Designing a minibinder for a Haladaptatus PIN domain

The target is a PIN domain-containing protein from Haladaptatus, and the sequence used here may be just one domain of it. The site is mostly helical. It includes a hydrophobic stretch of target Val42, Ile43, Val46, Phe71 and Leu75, a strand and loop from Ile80 to Asp84, and the aromatic rings of Phe88, Phe92 and Phe103, with polar and charged residues around them.

Target sequence: MPSYFFDTSALVKRYYDEQGTDVVDTIVEPAENNILITSLAVIETVSAFRRKQNRDSISRKEVDSLLAAFFDEALADFQIVPLDEQLFDYAFGLILEDNLRTFDSLQLSAARALATK

The starting binder, 93 residues long: QSILKAVLEALKNGPSSKEEFIKAVRENSSLSEKQIAFVEKLADEVERELGDGLSKYDLALLVGGLAELKETSDEEFTSKQSKRFIKVFKKIQ

In silico complex, binder last:
Amino acid sequence: MPSYFFDTSALVKRYYDEQGTDVVDTIVEPAENNILITSLAVIETVSAFRRKQNRDSISRKEVDSLLAAFFDEALADFQIVPLDEQLFDYAFGLILEDNLRTFDSLQLSAARALATK
Amino acid sequence: QSILKAVLEALKNGPSSKEEFIKAVRENSSLSEKQIAFVEKLADEVERELGDGLSKYDLALLVGGLAELKETSDEEFTSKQSKRFIKVFKKIQ
């Protein structure tokens, strides 16, 4: 059963058509693929849709539709990985050592932890 | 500085209670007293709705995320969207 870890940029491509959406869709649509996201990615994805609205890139109605699609799919199909103290501490270490952005570093640390389990 | 970022900074201090979490948010952010009061209100509501099933980190992220979303938009989440957002976090129990 293949497992794929999605960060926020992959999630946005699923619901907002842009370069790479076709690739993301080919991974999400097969029922045998297990899609893993962090609880942080949930919040960051909602924030990303809100930023598009604030920049007048999309309307309130479009954001509402993207949110509805995202929440419904996350509830039905995605495995949502909780943050715990170990994952959180690991992510902060990566941020301090590698100068990664906060959200990217937290998602990267979750992916590494899942790969070692 | 957004509320979500302030919440993430507060978690570095390892708070063991809601009161310690709010203290850490106040001490490690430039949030206004109005913003901090809002965070405390949300933390009370989330605890009431979800209980102790989530880790303190996921609870804090949920509170910070809800506060950021409400603060950055003049428009309310619909009751349905709010319930679904919270349900996503309940799923990881």

Binder helix 5 lays Phe85, Val88, Phe89 and Ile92 along the hydrophobic stretch and the neighboring strand and loop. Helix 4 runs past target Ser39 and Leu83, and helix 1 reaches target Phe88 and Phe92.

Every structure and outcome here is computed, and nothing has been measured. A script chooses the mutations, always in the binder, and each variant is built from and compared with the best design so far, the incumbent.

The first variant combines Glu45 to Phe, Asp58 to Lys and Val88 to Ile. In their presence, predicted binding appears essentially unaffected, and the incumbent stays. Position 45 is away from the interface. Asp58 in helix 4 hydrogen-bonds to target Ser39 and the Leu83 backbone, while the lysine holds on to nothing. In helix 5, Ile88 trades target Ile80 for Phe71. Either these changes cancel or none matters much.

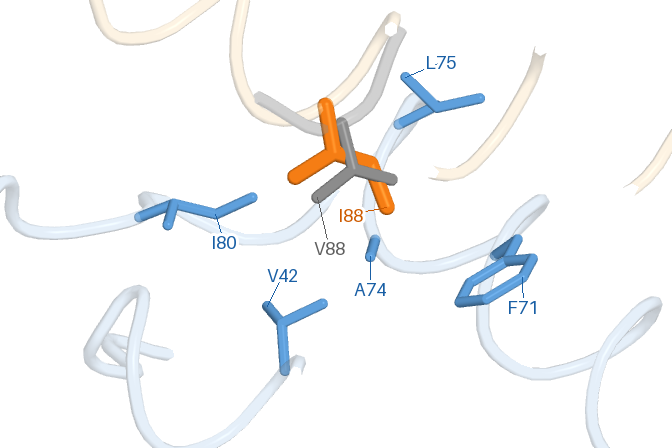
Val88 to Ile among target Val42, Phe71, Ala74, Leu75 and Ile80, with the old side chain gray, the new one orange and target residues blue. Here and below, any dashes link polar atoms that lie close in one sampled model; the discussion ignores those that don't recur across predictions.

Binding is evaluated for Asp58 to Tyr, Glu75 to Phe and Phe89 to Trp, which hurt it in the prediction. No reliable complex emerges. Binder Glu75 has no steady partner, but Phe89 sits against target Ser39 and Ile43, where a larger ring may not fit. Tyrosine at 58 could also crowd the site.

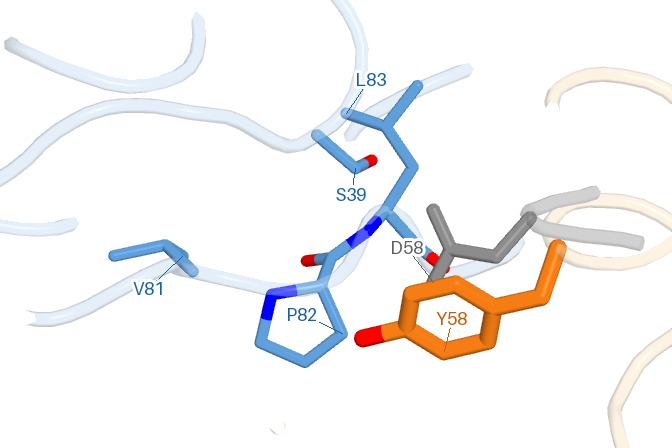
Asp58 to Tyr, overlaid on the earlier pose, near target Ser39, Val81, Pro82 and Leu83.

If the binder undergoes Leu11 to Tyr, Glu68 to Ile and Glu76 to Lys, the complex is expected to form less readily. Its arrangement becomes uncertain. Leu11 in helix 1 rests on target Phe88, a contact that a bulkier, more polar tyrosine might disturb. Glu68 in helix 4 only grazes target Ser47, and Glu76 lies in a loop outside the interface.

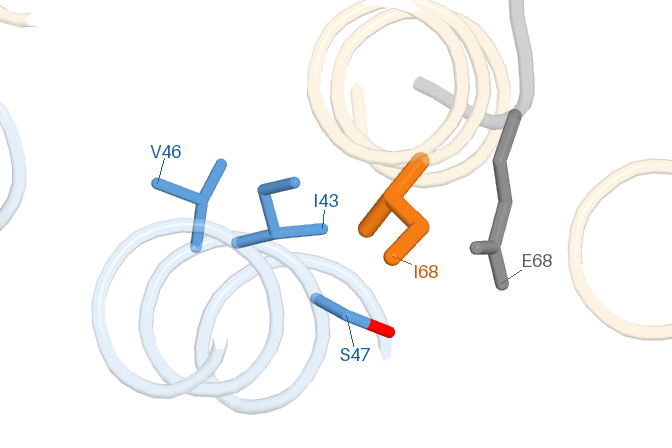
Glu68 to Ile, overlaid on the earlier pose, near target Ile43, Val46 and Ser47.

The variant with Tyr57 to Met, Asp58 to Leu, Leu61 to Gln and Val88 to Ile gives a predicted affinity gain and becomes the incumbent. In helix 4, flexible Met57 keeps the tyrosine's partners and adds target Leu83. Leu58 makes no lasting contact, but Gln61 takes over the hydrogen bond to target Ser39 while still leaning on Leu40 and Ile43. Ile88, slightly larger than valine, now reaches target Phe71 and Ala74 without losing Ile80. Binder Glu71 also gains a salt bridge to target Arg50. The credit belongs to the set, and all four mutations carry forward.

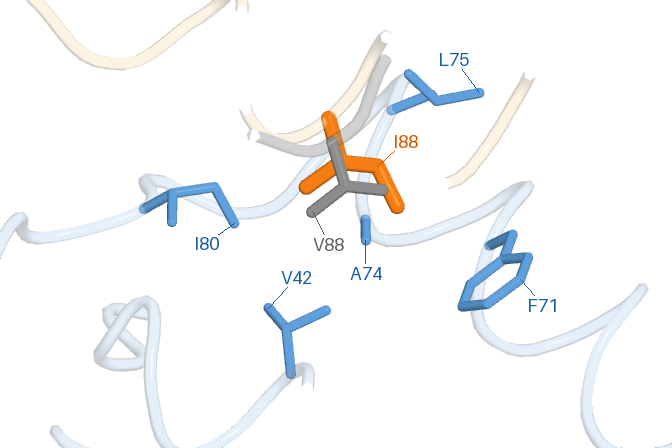
Val88 to Ile beside target Val42, Phe71, Ala74, Leu75 and Ile80.

Here Lys12 to Leu, Gln81 to Leu and Arg84 to Lys sharply lower predicted binding. The binder has no dependable placement. In the incumbent, Lys12 lies against target Phe92, while Gln81 and Arg84 in helix 5 both touch target Phe71. The arginine also pairs with target Asp72. Lysine keeps that positive charge, so the two leucines are the bigger chemical departures.

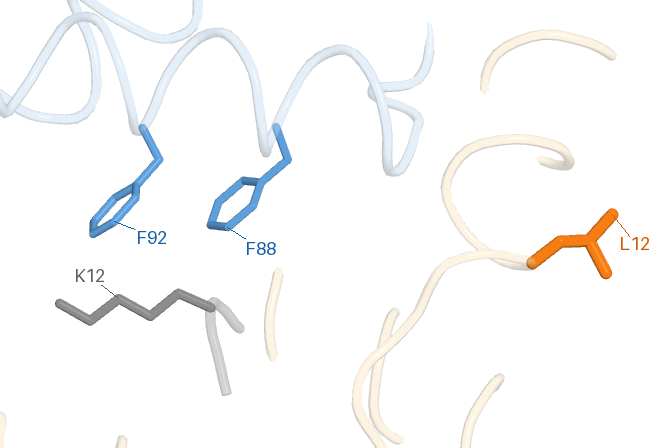
Lys12 to Leu, overlaid on the earlier pose, near target Phe88 and Phe92.

With Gln61 to Leu, Gln81 to Leu and Ile88 to Val, modelled binding appears greatly diminished. No convincing complex forms. Two of these restore starting residues, removing the group that hydrogen-bonds to target Ser39 and trimming the side chain beside target Phe71. The starting design docks with both, which casts some suspicion on Leu81.

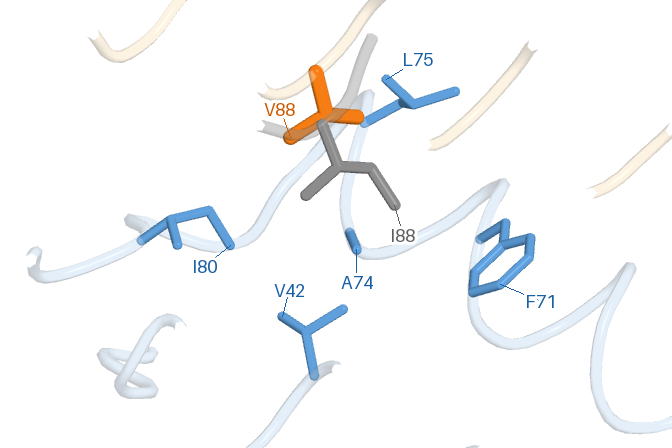
Ile88 to Val, overlaid on the earlier pose, among target Val42, Phe71, Ala74, Leu75 and Ile80.

Evaluating Leu4 to Ser with Gln81 to Leu shows that the pair badly hurts predicted binding. The docking is unresolved. Leu4 in helix 1 touches target Ile43 and Phe103, which a small serine would struggle to cover. Leu81, however, is common to three heavy losses in a row.

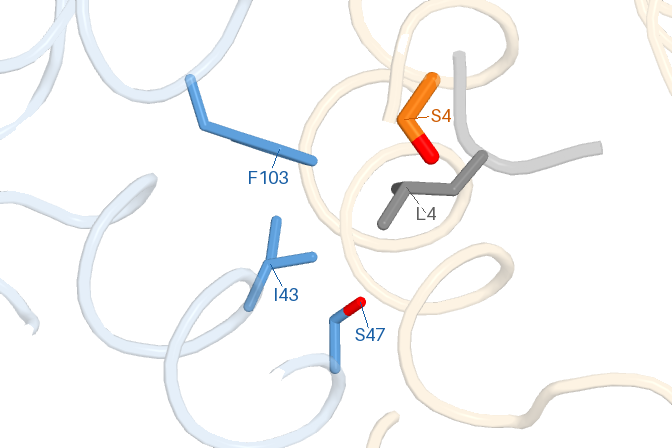
Leu4 to Ser, overlaid on the earlier pose, near target Ile43, Ser47 and Phe103.

If the binder takes Gln81 to Val and Lys91 to Glu, the complex is expected to form much less readily. No trustworthy structure results. Lys91, late in helix 5, donates hydrogen bonds to the backbone of target Ala74, Leu75 and Phe78. Glutamate cannot do that and would face carbonyl oxygens with a negative charge. The loss of Gln81 is an equally live explanation.

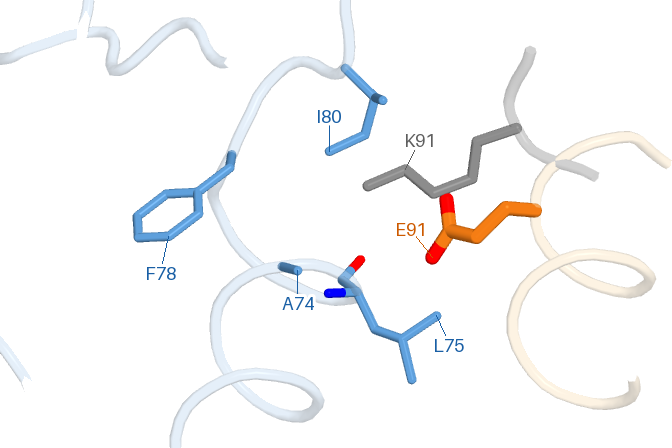
Lys91 to Glu, overlaid on the earlier pose, near target Ala74, Leu75, Phe78 and Ile80.

The variant with Gln61 to Tyr and Gln81 to Met gives a large predicted affinity loss. Its position on the target is unsettled. A rigid ring may be too much for the space Gln61 fills by target Ser39, Leu40 and Ile43. Methionine matches glutamine's reach at 81 but lacks the amide, so polarity may matter there.

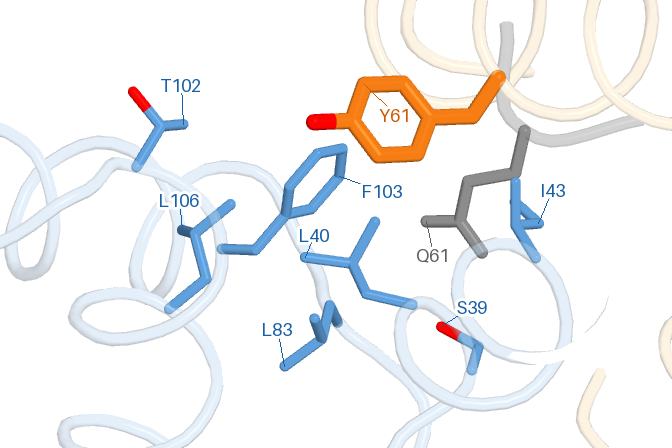
Gln61 to Tyr near target Ser39, Leu40, Ile43, Leu83, Thr102, Phe103 and Leu106.

Here Lys12 to Trp, Asp74 to Gln and Ile92 to Tyr lower predicted binding. The model finds no clear docking. Neutralizing the binder's loop residue Asp74 should ease repulsion from nearby target Asp64. Any benefit may be outweighed by the large rings, one facing target Phe92 and the other replacing an isoleucine that nestles against target Ile80 and Pro82.

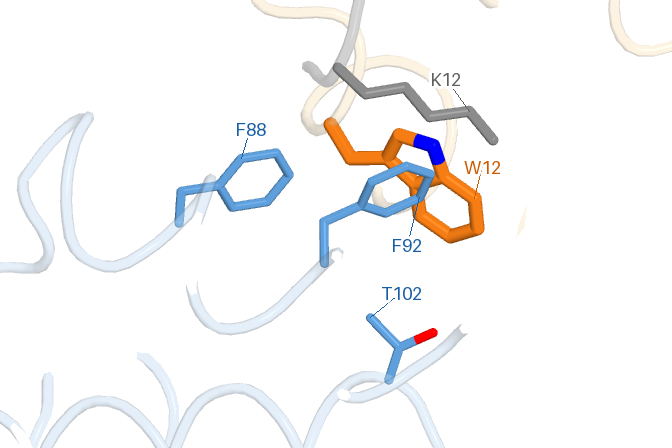
Lys12 to Trp, overlaid on the earlier pose, near target Phe88, Phe92 and Thr102.

In the presence of Leu8 to Ile, Leu11 to Ile, Met57 to Arg and Glu68 to Ala, predicted binding appears much diminished. No firm pose emerges. The leucines meet target Phe103 and Phe88, and isoleucine's earlier branch may suit helix 1 less well. Arginine brings charge to a spot beside target Leu83 and Phe88, though acids are also near. Alanine cannot keep Glu68's salt bridge to target Arg50. Any of these could contribute.

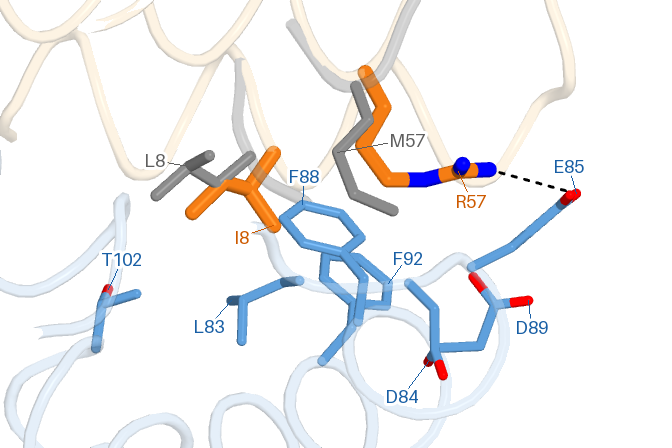
Met57 to Arg and Leu8 to Ile, with target Leu83, Asp84, Glu85, Phe88, Asp89, Phe92 and Thr102.

Binding is evaluated for Gly14 to Arg, Lys70 to Leu and Arg84 to Lys, which greatly help it in the prediction. All three enter the new incumbent. Gly14, in the loop after helix 1, has no partner, whereas arginine forms salt bridges with target Glu85 and Asp89. That is the most visible gain, though it is not tested alone. Lys84 keeps the pairing with target Asp72 and adds contact with Leu75, while position 70 stays off the interface. Elsewhere, binder Gln81 now hydrogen-bonds to the backbone of target Asp64, suggesting a use for its amide.

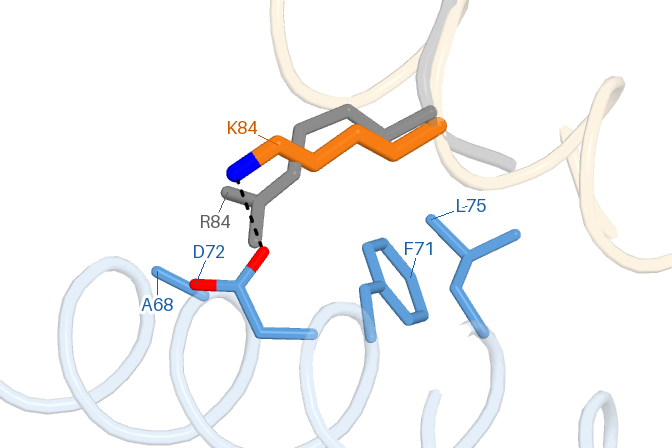
Arg84 to Lys beside target Ala68, Phe71, Asp72 and Leu75.

If the binder undergoes Leu69 to Tyr and Gln81 to Trp, the complex is expected to form far less readily. This variant does dock. Tyr69 in helix 4 keeps target Val46 but loses Phe71 and the backbone hydrogen bond to Arg50. Trp81 spreads over target Asp64, Leu67, Ala68 and Phe71, while binder Gln61 leaves target Ile43 and binder Glu68 leaves target Ser47. The rings may add local contact at the cost of seating helix 4.

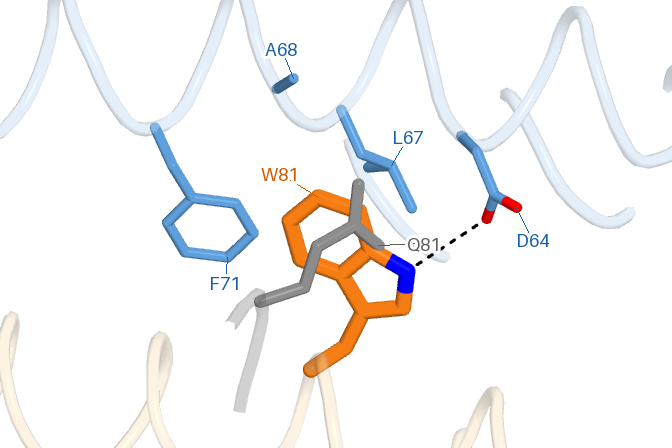
Gln81 to Trp against target Asp64, Leu67, Ala68 and Phe71.

The variant with Glu68 to Ala and Phe85 to His gives a steep predicted affinity loss. Its binding mode is uncertain. Phe85 sits at the heart of the hydrophobic stretch, on target Val42, Ile43 and Phe71, where a polar histidine is probably a poor substitute. Alanine also cannot make the hydrogen bond Glu68 now forms with target Ser47.

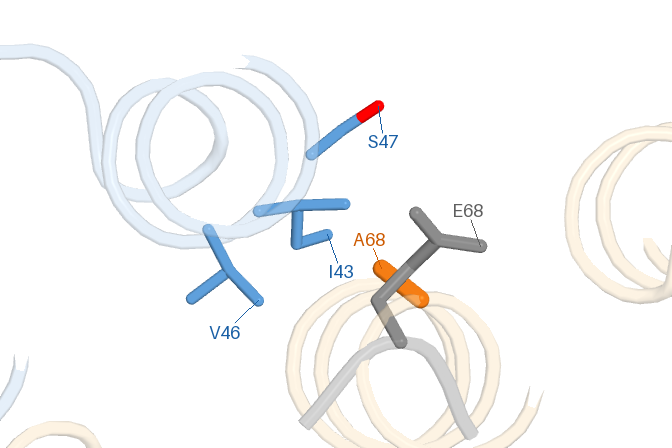
Glu68 to Ala near target Ile43, Val46 and Ser47.

Here Leu69 to Lys and Glu71 to Leu strongly lower predicted binding. No credible complex appears. Leu69 covers target Val46 and Phe71, while binder Glu71 pairs with target Arg50 and Arg60 and hydrogen-bonds to Gln53. Putting charge on the greasy surface and grease by the arginines likely mismatches both.

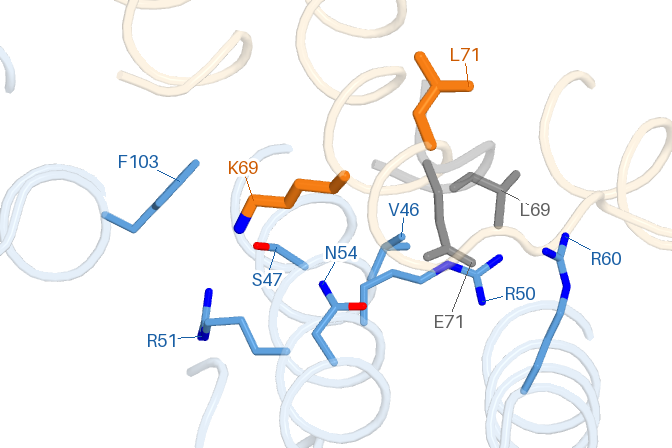
Leu69 to Lys and Glu71 to Leu, overlaid on the earlier pose, with target Val46, Ser47, Arg50, Arg51, Asn54, Arg60 and Phe103.

With Leu4 to Ser and Glu68 to Asp, modelled binding appears enhanced, and both pass into the new incumbent. The shorter Asp68 keeps its charge and the hydrogen bond to target Ser47. Ser4 only brushes the target, but binder Lys5 now meets target Phe103 and binder Phe85 reaches target Val46. Other contacts are lost, so the reason for the gain is unclear. Since Ser4 is tolerated here, its earlier loss alongside Leu81 points further toward position 81.

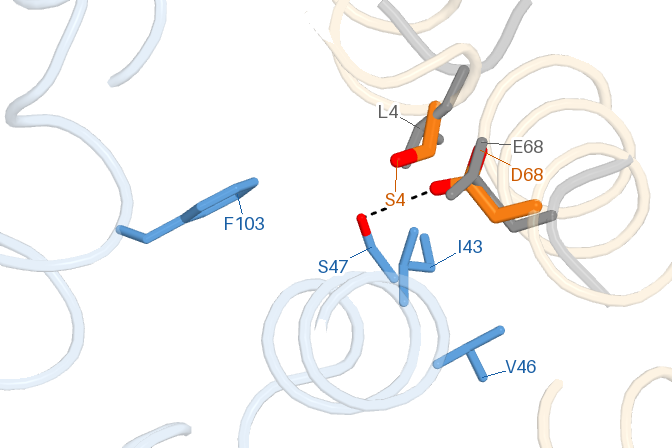
Glu68 to Asp and Leu4 to Ser, with target Ile43, Val46, Ser47 and Phe103.

Evaluating Gly64 to Ala with Asp74 to Glu shows that they hurt predicted binding. Ala64 in helix 4 adds only a glancing touch on target Ile43. Asp74 now has a salt bridge to target Arg60, which the longer glutamate does not keep. Binder Phe85 also slips off target Val46, and a salt bridge gained between binder Glu71 and target Arg50 apparently does not compensate.

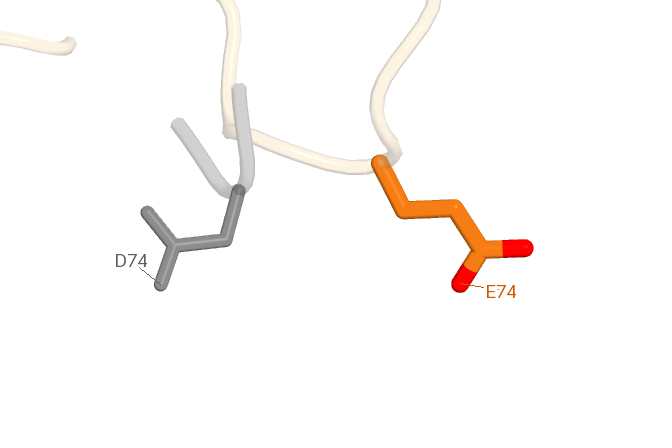
Asp74 to Glu, with the old binder laid onto the new pose and no target residue close enough to draw.

If the binder takes Gln61 to Lys and Asp68 to Lys, the complex is expected to form much less readily. No reliable pose remains. The original residues hydrogen-bond to target Ser39 and Ser47. Lysine at 61 may push a charge against target Ile43, and at 68 it reverses the charge near target Arg50.

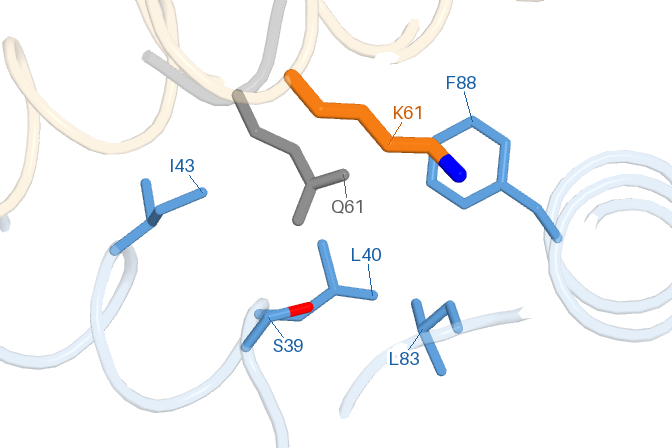
Gln61 to Lys, overlaid on the earlier pose, near target Ser39, Leu40, Ile43, Leu83 and Phe88.

The best design overall is the incumbent established by Leu4 to Ser and Glu68 to Asp. It also carries Arg14, Met57, Leu58, Gln61, Leu70, Lys84 and Ile88. It is predicted to bind far better than the start, with a confidently modelled interface.

Final sequence: QSISKAVLEALKNRPSSKEEFIKAVRENSSLSEKQIAFVEKLADEVERELGDGLSKMLLAQLVGGLADLLETSDEEFTSKQSKKFIKIFKKIQ

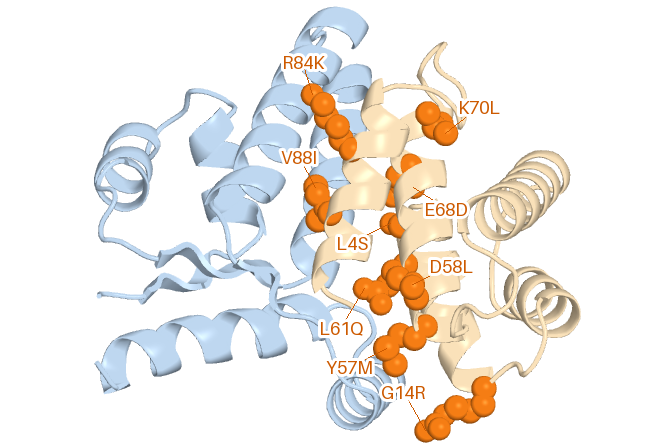
The final complex, with the target pale blue, the binder pale orange and side chains that differ from the start as orange spheres.

The predictions favor a hydrophobic center, with binder Leu69, Phe85, Ile88 and Phe89 covering target Val42, Ile43, Val46, Phe71 and Leu75, and binder Ile92 on target Ile80 and Pro82. Binder Leu8, Leu11 and Met57 extend this to target Phe103 and Phe88, and binder Lys12 lies along target Phe92.

Around that center, they favor matched polar partners. These are glutamine at binder position 61 for target Ser39, aspartate at 68 for target Ser47 and at 74 for target Arg60, arginine at 14 for target Asp89, and lysine at 84 for target Asp72 and at 91 for the target Leu75 backbone.

They disfavor larger rings at existing contacts, charged or polar replacements in the hydrophobic center, and giving up the acid at binder position 68. Every variant that replaces binder Gln81 also fares far worse. Because the mutations always come in groups, these preferences remain inferences rather than isolated effects.